# A minibinder for an anti-sigma factor antagonist

The target, an anti-sigma factor antagonist from Betaproteobacteria: MMLNGNFTFESHREFKQATTAALETPGLTELEMDFGAVDYMDSAALGMLLLLNERANGRKVTLINCRGTVKAVLEIANFGKIFEIK

The starting binder, 92 residues long: FRAVTAEMLDFAKETLELLAKRMTNPQDKRDAERLARIHKRATETGNFGIDADGIRRTLRRVASNQTTKINKAVLLMLVEETQNIKDEVQSL

The two are predicted to dock like this:
Amino acid sequence: MMLNGNFTFESHREFKQATTAALETPGLTELEMDFGAVDYMDSAALGMLLLLNERANGRKVTLINCRGTVKAVLEIANFGKIFEIK
Amino acid sequence: FRAVTAEMLDFAKETLELLAKRMTNPQDKRDAERLARIHKRATETGNFGIDADGIRRTLRRVASNQTTKINKAVLLMLVEETQNIKDEVQSL
């Protein structure tokens, strides 16, 4: 699943709808979130990712192509303990 | 506009419920659960004039008690989001 631009609370509805559709896919065992086009993340994004992990209910969630400030924020919040970050 | 404010309150409620499950300190857990109910009631009644300053003080206190970086980071995010809710309500 690809994200773009600013990953902020303003994208919350779209993020929830897209991830819910993905998680409802029959036989899905993992979800891959591509941050390659994401330049900015606000503090609300951390909450959205934590809730996504809860909704995944044991399915693997991987965050790929995290760079710049996105990578720094995820490292500071220690999200590598929850997500596989590549 | 009002839909955005309701979404902010519902987001805060869901996040507080999740954090309460992760807390080991009974008082912090009760505080998080109480804050979640406040946000839920606000969205159900349409009364968005929540006590933002009181909520932010409680969130900061609970955050200062947390030993895990994840809980602390998310609680501090909620402090910022509570300010955003206050600003949105006041712009009405």

The site on the target was mostly helical. Ala44, Leu46, Gly47, Met48, Leu50 and Leu51 formed a nonpolar stretch between Ser43 and Glu54. Phe9, in a loop, and His12, Arg13 and Lys16 made up a second part, and Ile76, Ala77, the loop residue Asn78, Phe79, Lys81 and Ile82 a third. Every structure and binding effect described here was computed, not measured. Each mutant was made from the best binder so far, the working design, and compared with it.

(1) With Glu80→Thr + Glu81→Tyr, predicted binding weakened. The edits removed two negative charges from the binder's helix 4. Neither the starting binder nor the mutant could be placed reliably on the target, so there were no contacts to explain the loss or divide it between the edits. Both were dropped.

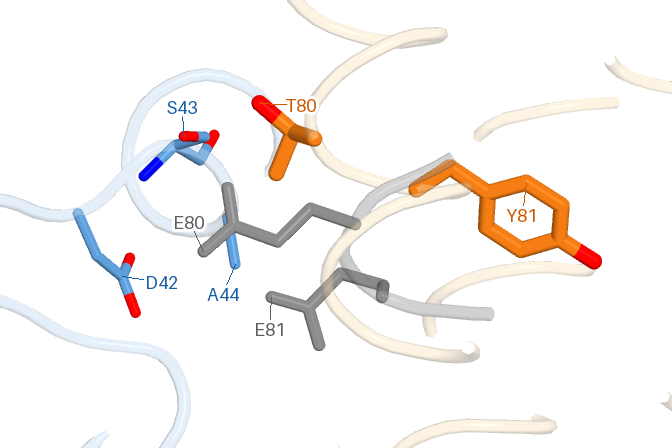
Glu80→Thr + Glu81→Tyr near target Asp42, Ser43 and Ala44, with old side chains gray, new ones orange and target residues blue. In every panel, a dashed line is a polar contact in that particular model; the text follows the consensus of the predictions, so the two can differ.

(2) Upon Leu18→Val, the complex was predicted to form far more readily. The binder now had a defined position, with Val18 in helix 1 resting against target Leu50, Leu51 and Glu54. Valine is hydrophobic like leucine but shorter, and probably let the helices approach more closely, although there was no dependable leucine complex for comparison. This mutant became the working design.

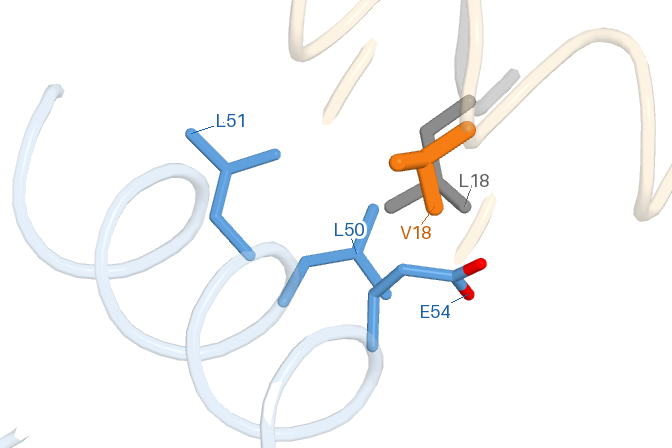
Leu18→Val beside target Leu50, Leu51 and Glu54.

(3) Phe1→Ser was computed to be strongly favorable for binding. Neither side chain, in the loop at the binder's N-terminus, made lasting contact with the target. Farther along, however, binder Glu7 gained packing and a hydrogen bond with target His12, and a hydrogen bond to the backbone of target Arg13. The benefit therefore seemed indirect, perhaps through better seating of the start of helix 1. Ser1 was carried forward with Val18.

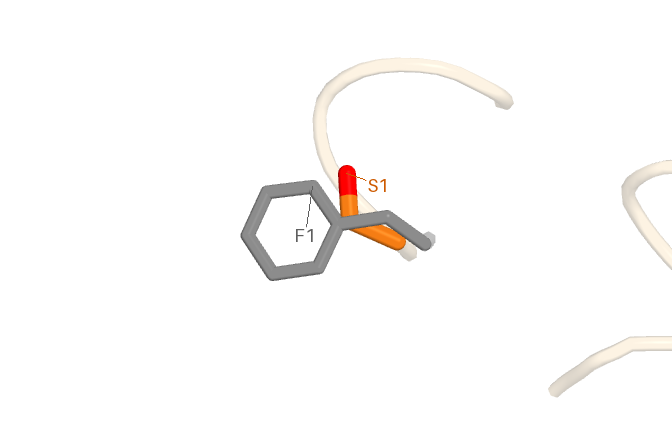
Phe1→Ser, with no target residue close enough to draw.

(4) The predicted effect of Ala3→Pro was weaker binding. Ala3, early in helix 1, had only grazed target Arg13, and proline lost that touch, while binder Arg22 gained a contact with target Leu50. Proline restricts the backbone and may have altered the first turn of the helix, but the contacts explained little. The working design kept alanine.

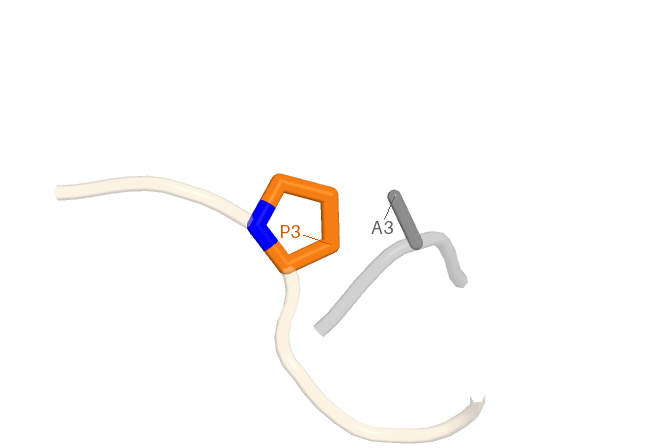
Ala3→Pro, with the old binder laid onto the new pose and no target residue near enough to draw.

(5) The modeled complex suggested that Lys69→Ile left binding about the same. Both side chains, in helix 4, lay against target Ala77 and Asn78, so this contact apparently needed no charge. Binder Ile70 lost its backbone hydrogen bond with target Ala77, and binder Val74 its contact with target Leu46, at no evident cost. The edit was not kept.

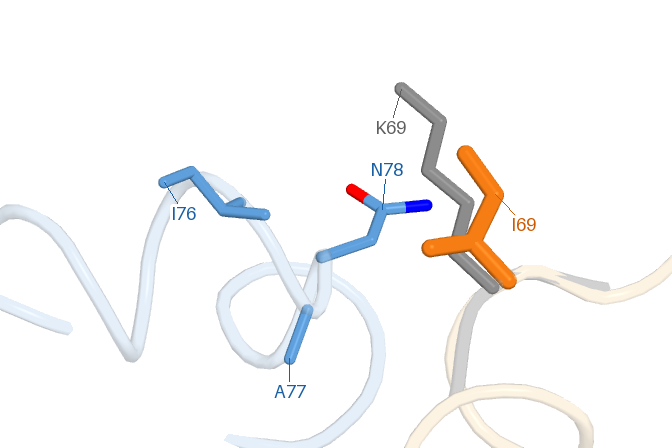
Lys69→Ile beside target Ile76, Ala77 and Asn78.

(6) With Phe11→Val, predicted binding weakened sharply. From helix 1, the phenyl ring had reached target Phe9, His12, Ala44, Gly47, Met48 and Leu51, whereas valine reached only Phe9. A glycine in a helix leaves a hollow that a ring can cover, and valine was presumably too small to do so. Binder Glu7 also lost its salt bridge and backbone hydrogen bond to target Arg13. Phe11 stayed.

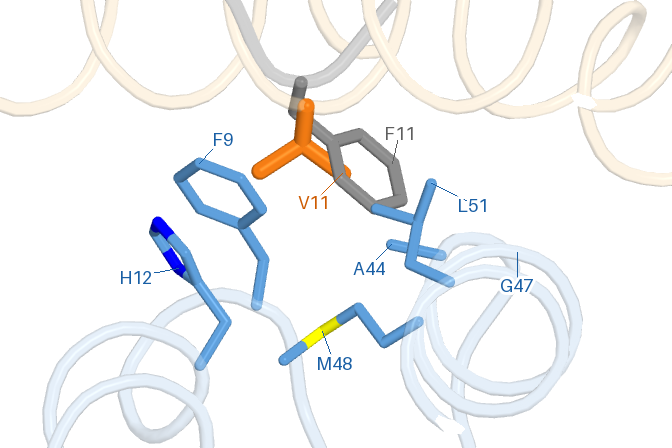
Phe11→Val among target Phe9, His12, Ala44, Gly47, Met48 and Leu51.

(7) Upon Lys13→Arg, the modeled complex formed about as readily as before. Although position 13 lay in helix 1, neither residue engaged the target consistently, and exchanging one long cation for another away from the interface probably changed little. Lysine was retained.

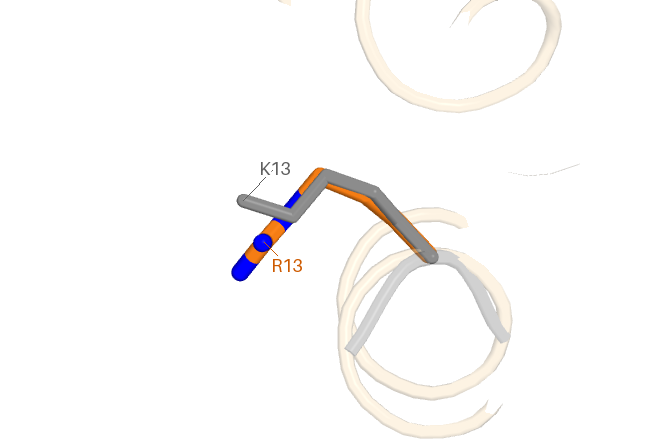
Lys13→Arg, with no target residue close enough to draw.

(8) Ile70→Ala was computed to be roughly neutral. Isoleucine, in helix 4, had touched target Asn78, Phe79 and Ile82. Alanine kept only Phe79 of these, but preserved the backbone-to-backbone hydrogen bond with target Ala77. Such a bond needs no large side chain, which may be why the extra bulk was dispensable. The working design was unchanged.

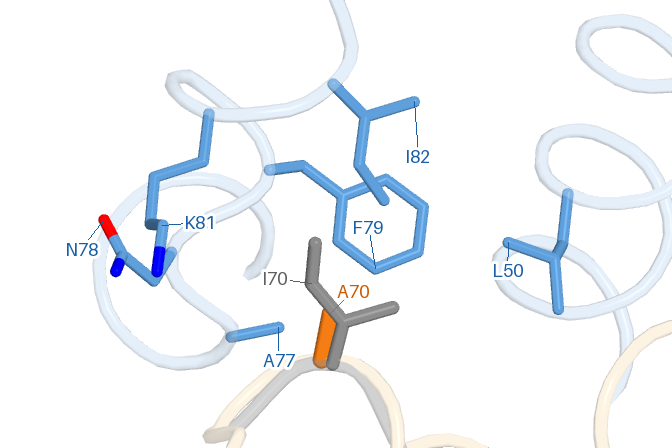
Ile70→Ala near target Ala77, Asn78, Phe79 and Ile82.

(9) The expected effect of Lys69→Phe + Glu80→Leu was much weaker binding. In helix 4, Lys69 had met target Ala77 and Asn78, and Glu80 had met target Ser43. With both made hydrophobic, the binder no longer settled into a reliable position. The earlier tolerance of isoleucine at 69 cast some suspicion on Leu80, but the pair did not separate the effects. Neither edit was kept.

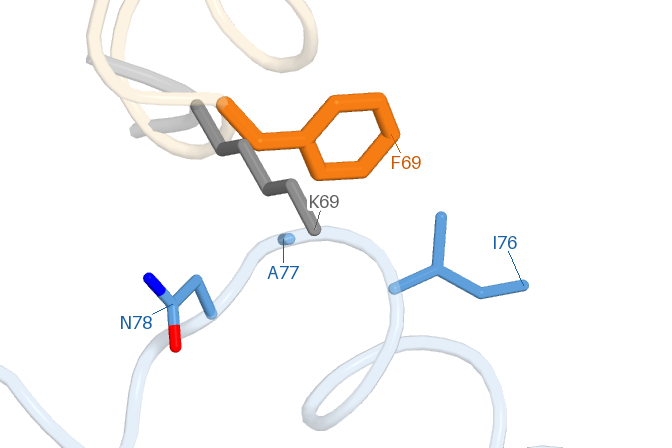
Lys69→Phe beside target Ile76, Ala77 and Asn78.

(10) The modeled complex suggested that Met77→Leu loosened binding. Methionine extended from helix 4 across target Ser43 and Ala44, while leucine met only Ser43. Both are hydrophobic, so the difference probably lay in shape, with the longer, unbranched chain following the surface better. Met77 stayed.

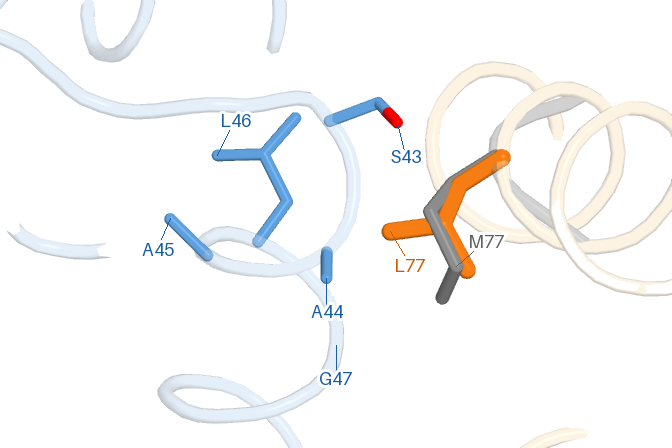
Met77→Leu against the target stretch from Ser43 to Gly47.

(11) With Lys69→Gln, predicted binding held steady. Glutamine kept the contact with target Ala77 and lost that with Asn78. Binder Glu7 and Val74 also gave up some contacts, without an apparent penalty. Charged, aliphatic and neutral polar residues had now fared alike at 69, suggesting that this side chain contributed little. The edit was not adopted.

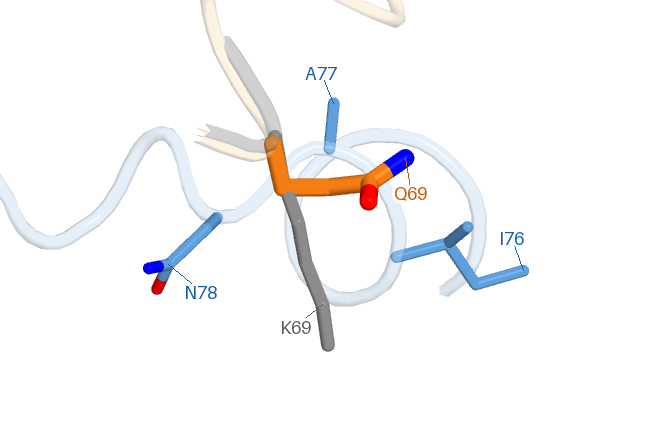
Lys69→Gln beside target Ile76, Ala77 and Asn78.

(12) Upon Glu14→Asp, the complex was predicted to form about as readily. The shorter acid in helix 1 still touched target Leu51 but lost the salt bridge to target Lys16. Surface ion pairs compete with water and often yield little net energy, which may have been the case here. Glutamate remained in the working design.

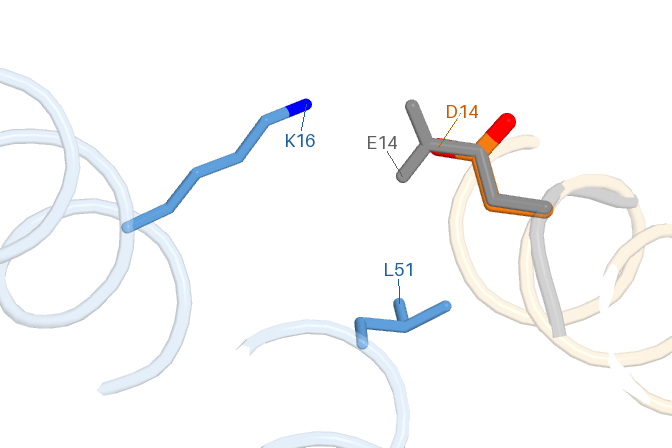
Glu14→Asp near target Lys16 and Leu51.

(13) Val18→Arg was computed to be strongly unfavorable. Valine had fitted against target Leu50, Leu51 and Glu54, whereas the arginine mutant had no trustworthy placement. Arginine could in principle pair with that glutamate, but it also brought a long, charged chain to a pair of leucines. Since leucine too had fared poorly at 18, the position seemed to need something compact as well as nonpolar. Val18 stayed.

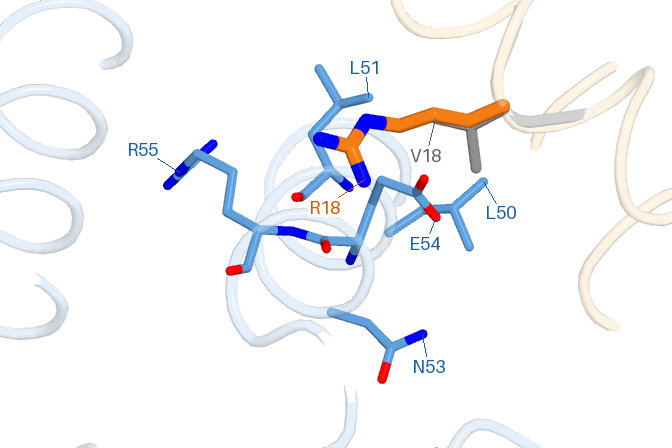
Val18→Arg laid onto the earlier design's pose, near target Leu50, Leu51 and Glu54.

(14) The predicted effect of Glu7→Gln + Glu80→Thr was far weaker binding. Glu7 had lain against target Phe9, His12 and Arg13, hydrogen bonding to the histidine and the arginine's backbone and forming a salt bridge with its side chain. Gln7 kept only the Phe9 contact. Thr80 lost hold of target Ser43, and helix 4 also lost its hydrogen bond to target Ala77 and its Val74 contact with target Leu46. With both helices affected, neither edit could be blamed alone, and both were dropped.

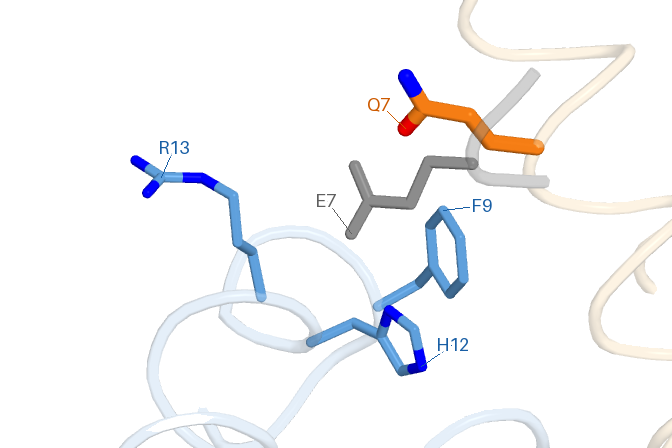
Glu7→Gln beside target Phe9, His12 and Arg13.

(15) The modeled complex suggested that Phe11→Arg loosened binding. Arginine found several polar partners on the target, hydrogen bonding to His12 and the backbone of Thr8 and Phe9 and forming a salt bridge with Asp42. However, it left target Gly47, Met48 and Leu51, the binder shifted, and binder Glu7 lost its hydrogen bonds to target His12 and Arg13. The new bonds apparently did not repay those losses, and phenylalanine was retained.

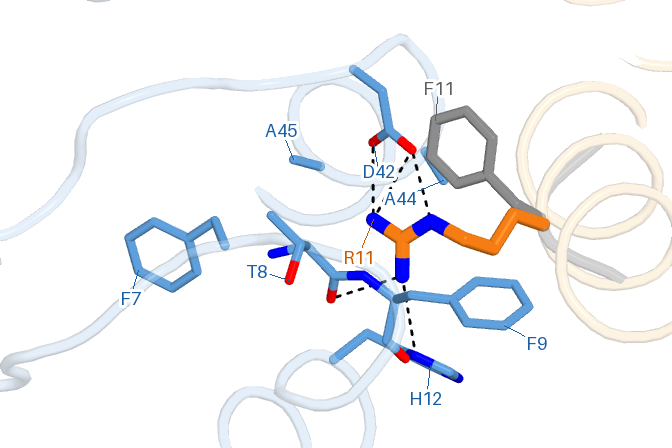
Phe11→Arg, with the old binder laid onto the new pose, near target Thr8, Phe9, His12, Asp42 and Ala44.

(16) With Ala3→Pro + Glu81→His, predicted binding improved. Glu81 in helix 4 had held a negative charge close to target Asp42, and histidine removed that charge and settled against target Phe9. Pro3 again lost the light touch on target Arg13. Binder Arg22 gained contact with target Leu50, as it had in several neutral or weaker mutants. Because proline alone had been unfavorable in the same background, the gain most likely came from His81, though that edit was not tried alone. Both edits entered the working design.

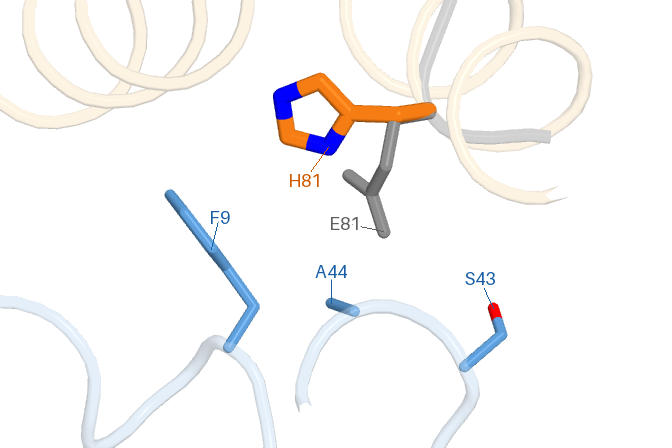
Glu81→His near target Phe9, Ser43 and Ala44.

(17) Upon Glu7→Gln alone, the modeled complex formed less readily. Glutamine merely brushed target Phe9 and Arg13, giving up the salt bridge to Arg13 and the hydrogen bonds to His12 and the Arg13 backbone. The two side chains are nearly the same size, so the charged carboxylate was probably what held this network together. Glu7 stayed.

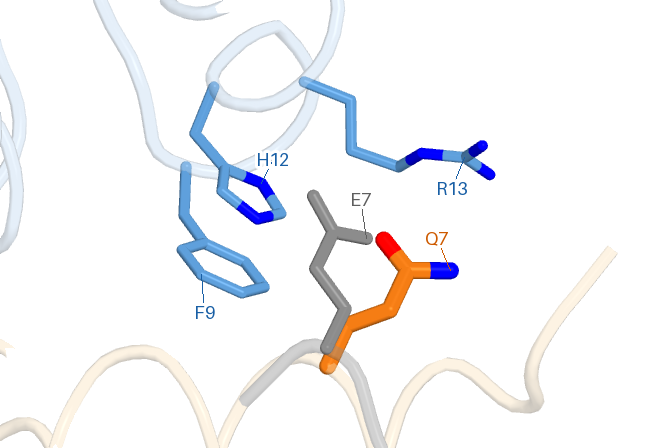
Glu7→Gln beside target Phe9, His12 and Arg13.

(18) Glu80→Val was computed to be strongly unfavorable. In this working design Glu80 hydrogen bonded to target Ser43, while valine made no persistent contact. Helix 1 was affected too: despite new packing elsewhere, binder Glu7, Glu14 and Val18 lost interactions with target Arg13, Lys16 and Leu50, respectively. Glu80 may have helped orient the whole binder, consistent with the poorer showing of every mutant that replaced it. The edit was dropped.

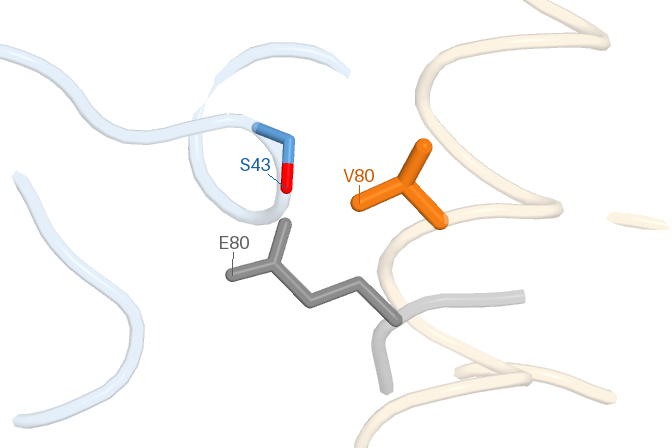
Glu80→Val beside target Ser43.

The best design was mutant 16, carrying Phe1→Ser + Ala3→Pro + Leu18→Val + Glu81→His. It had a confidently modeled interface and was predicted to bind far better than the starting binder.

Its sequence: SRPVTAEMLDFAKETLEVLAKRMTNPQDKRDAERLARIHKRATETGNFGIDADGIRRTLRRVASNQTTKINKAVLLMLVEHTQNIKDEVQSL

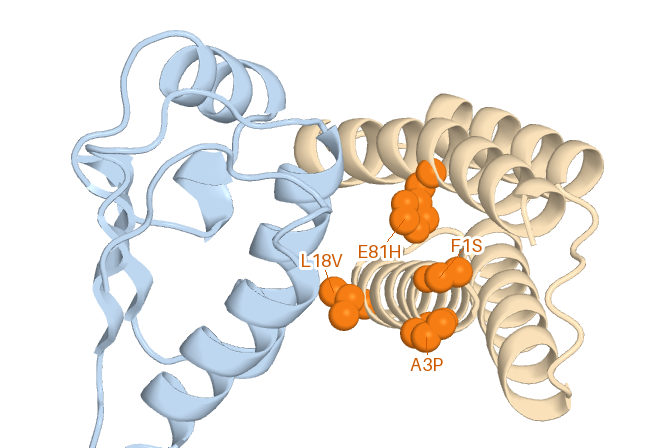
The whole final complex, with the target pale blue, the binder pale orange and side chains that differ from the start as orange spheres.

Against this target, the predictions favored a binder that laid helices 1 and 4 across the nonpolar stretch with side chains of matching shape. That meant an aromatic ring at binder position 11 over target Gly47, Met48 and Leu51, a compact valine at 18 against target Leu50 and Leu51, and a flexible methionine at 77 across target Ser43 and Ala44. Around these, they favored glutamate at 7 for target His12 and Arg13, glutamate at 80 for target Ser43, and probably histidine instead of an acid at 81, near target Phe9 and Asp42. Serine was strongly preferred to phenylalanine at position 1, although neither held the target directly.

The single edits at binder positions 13, 14, 69 and 70 made little difference. The predictions argued against longer side chains at 18, a small or charged residue at 11, leucine at 77, and loss of the glutamate at either 7 or 80.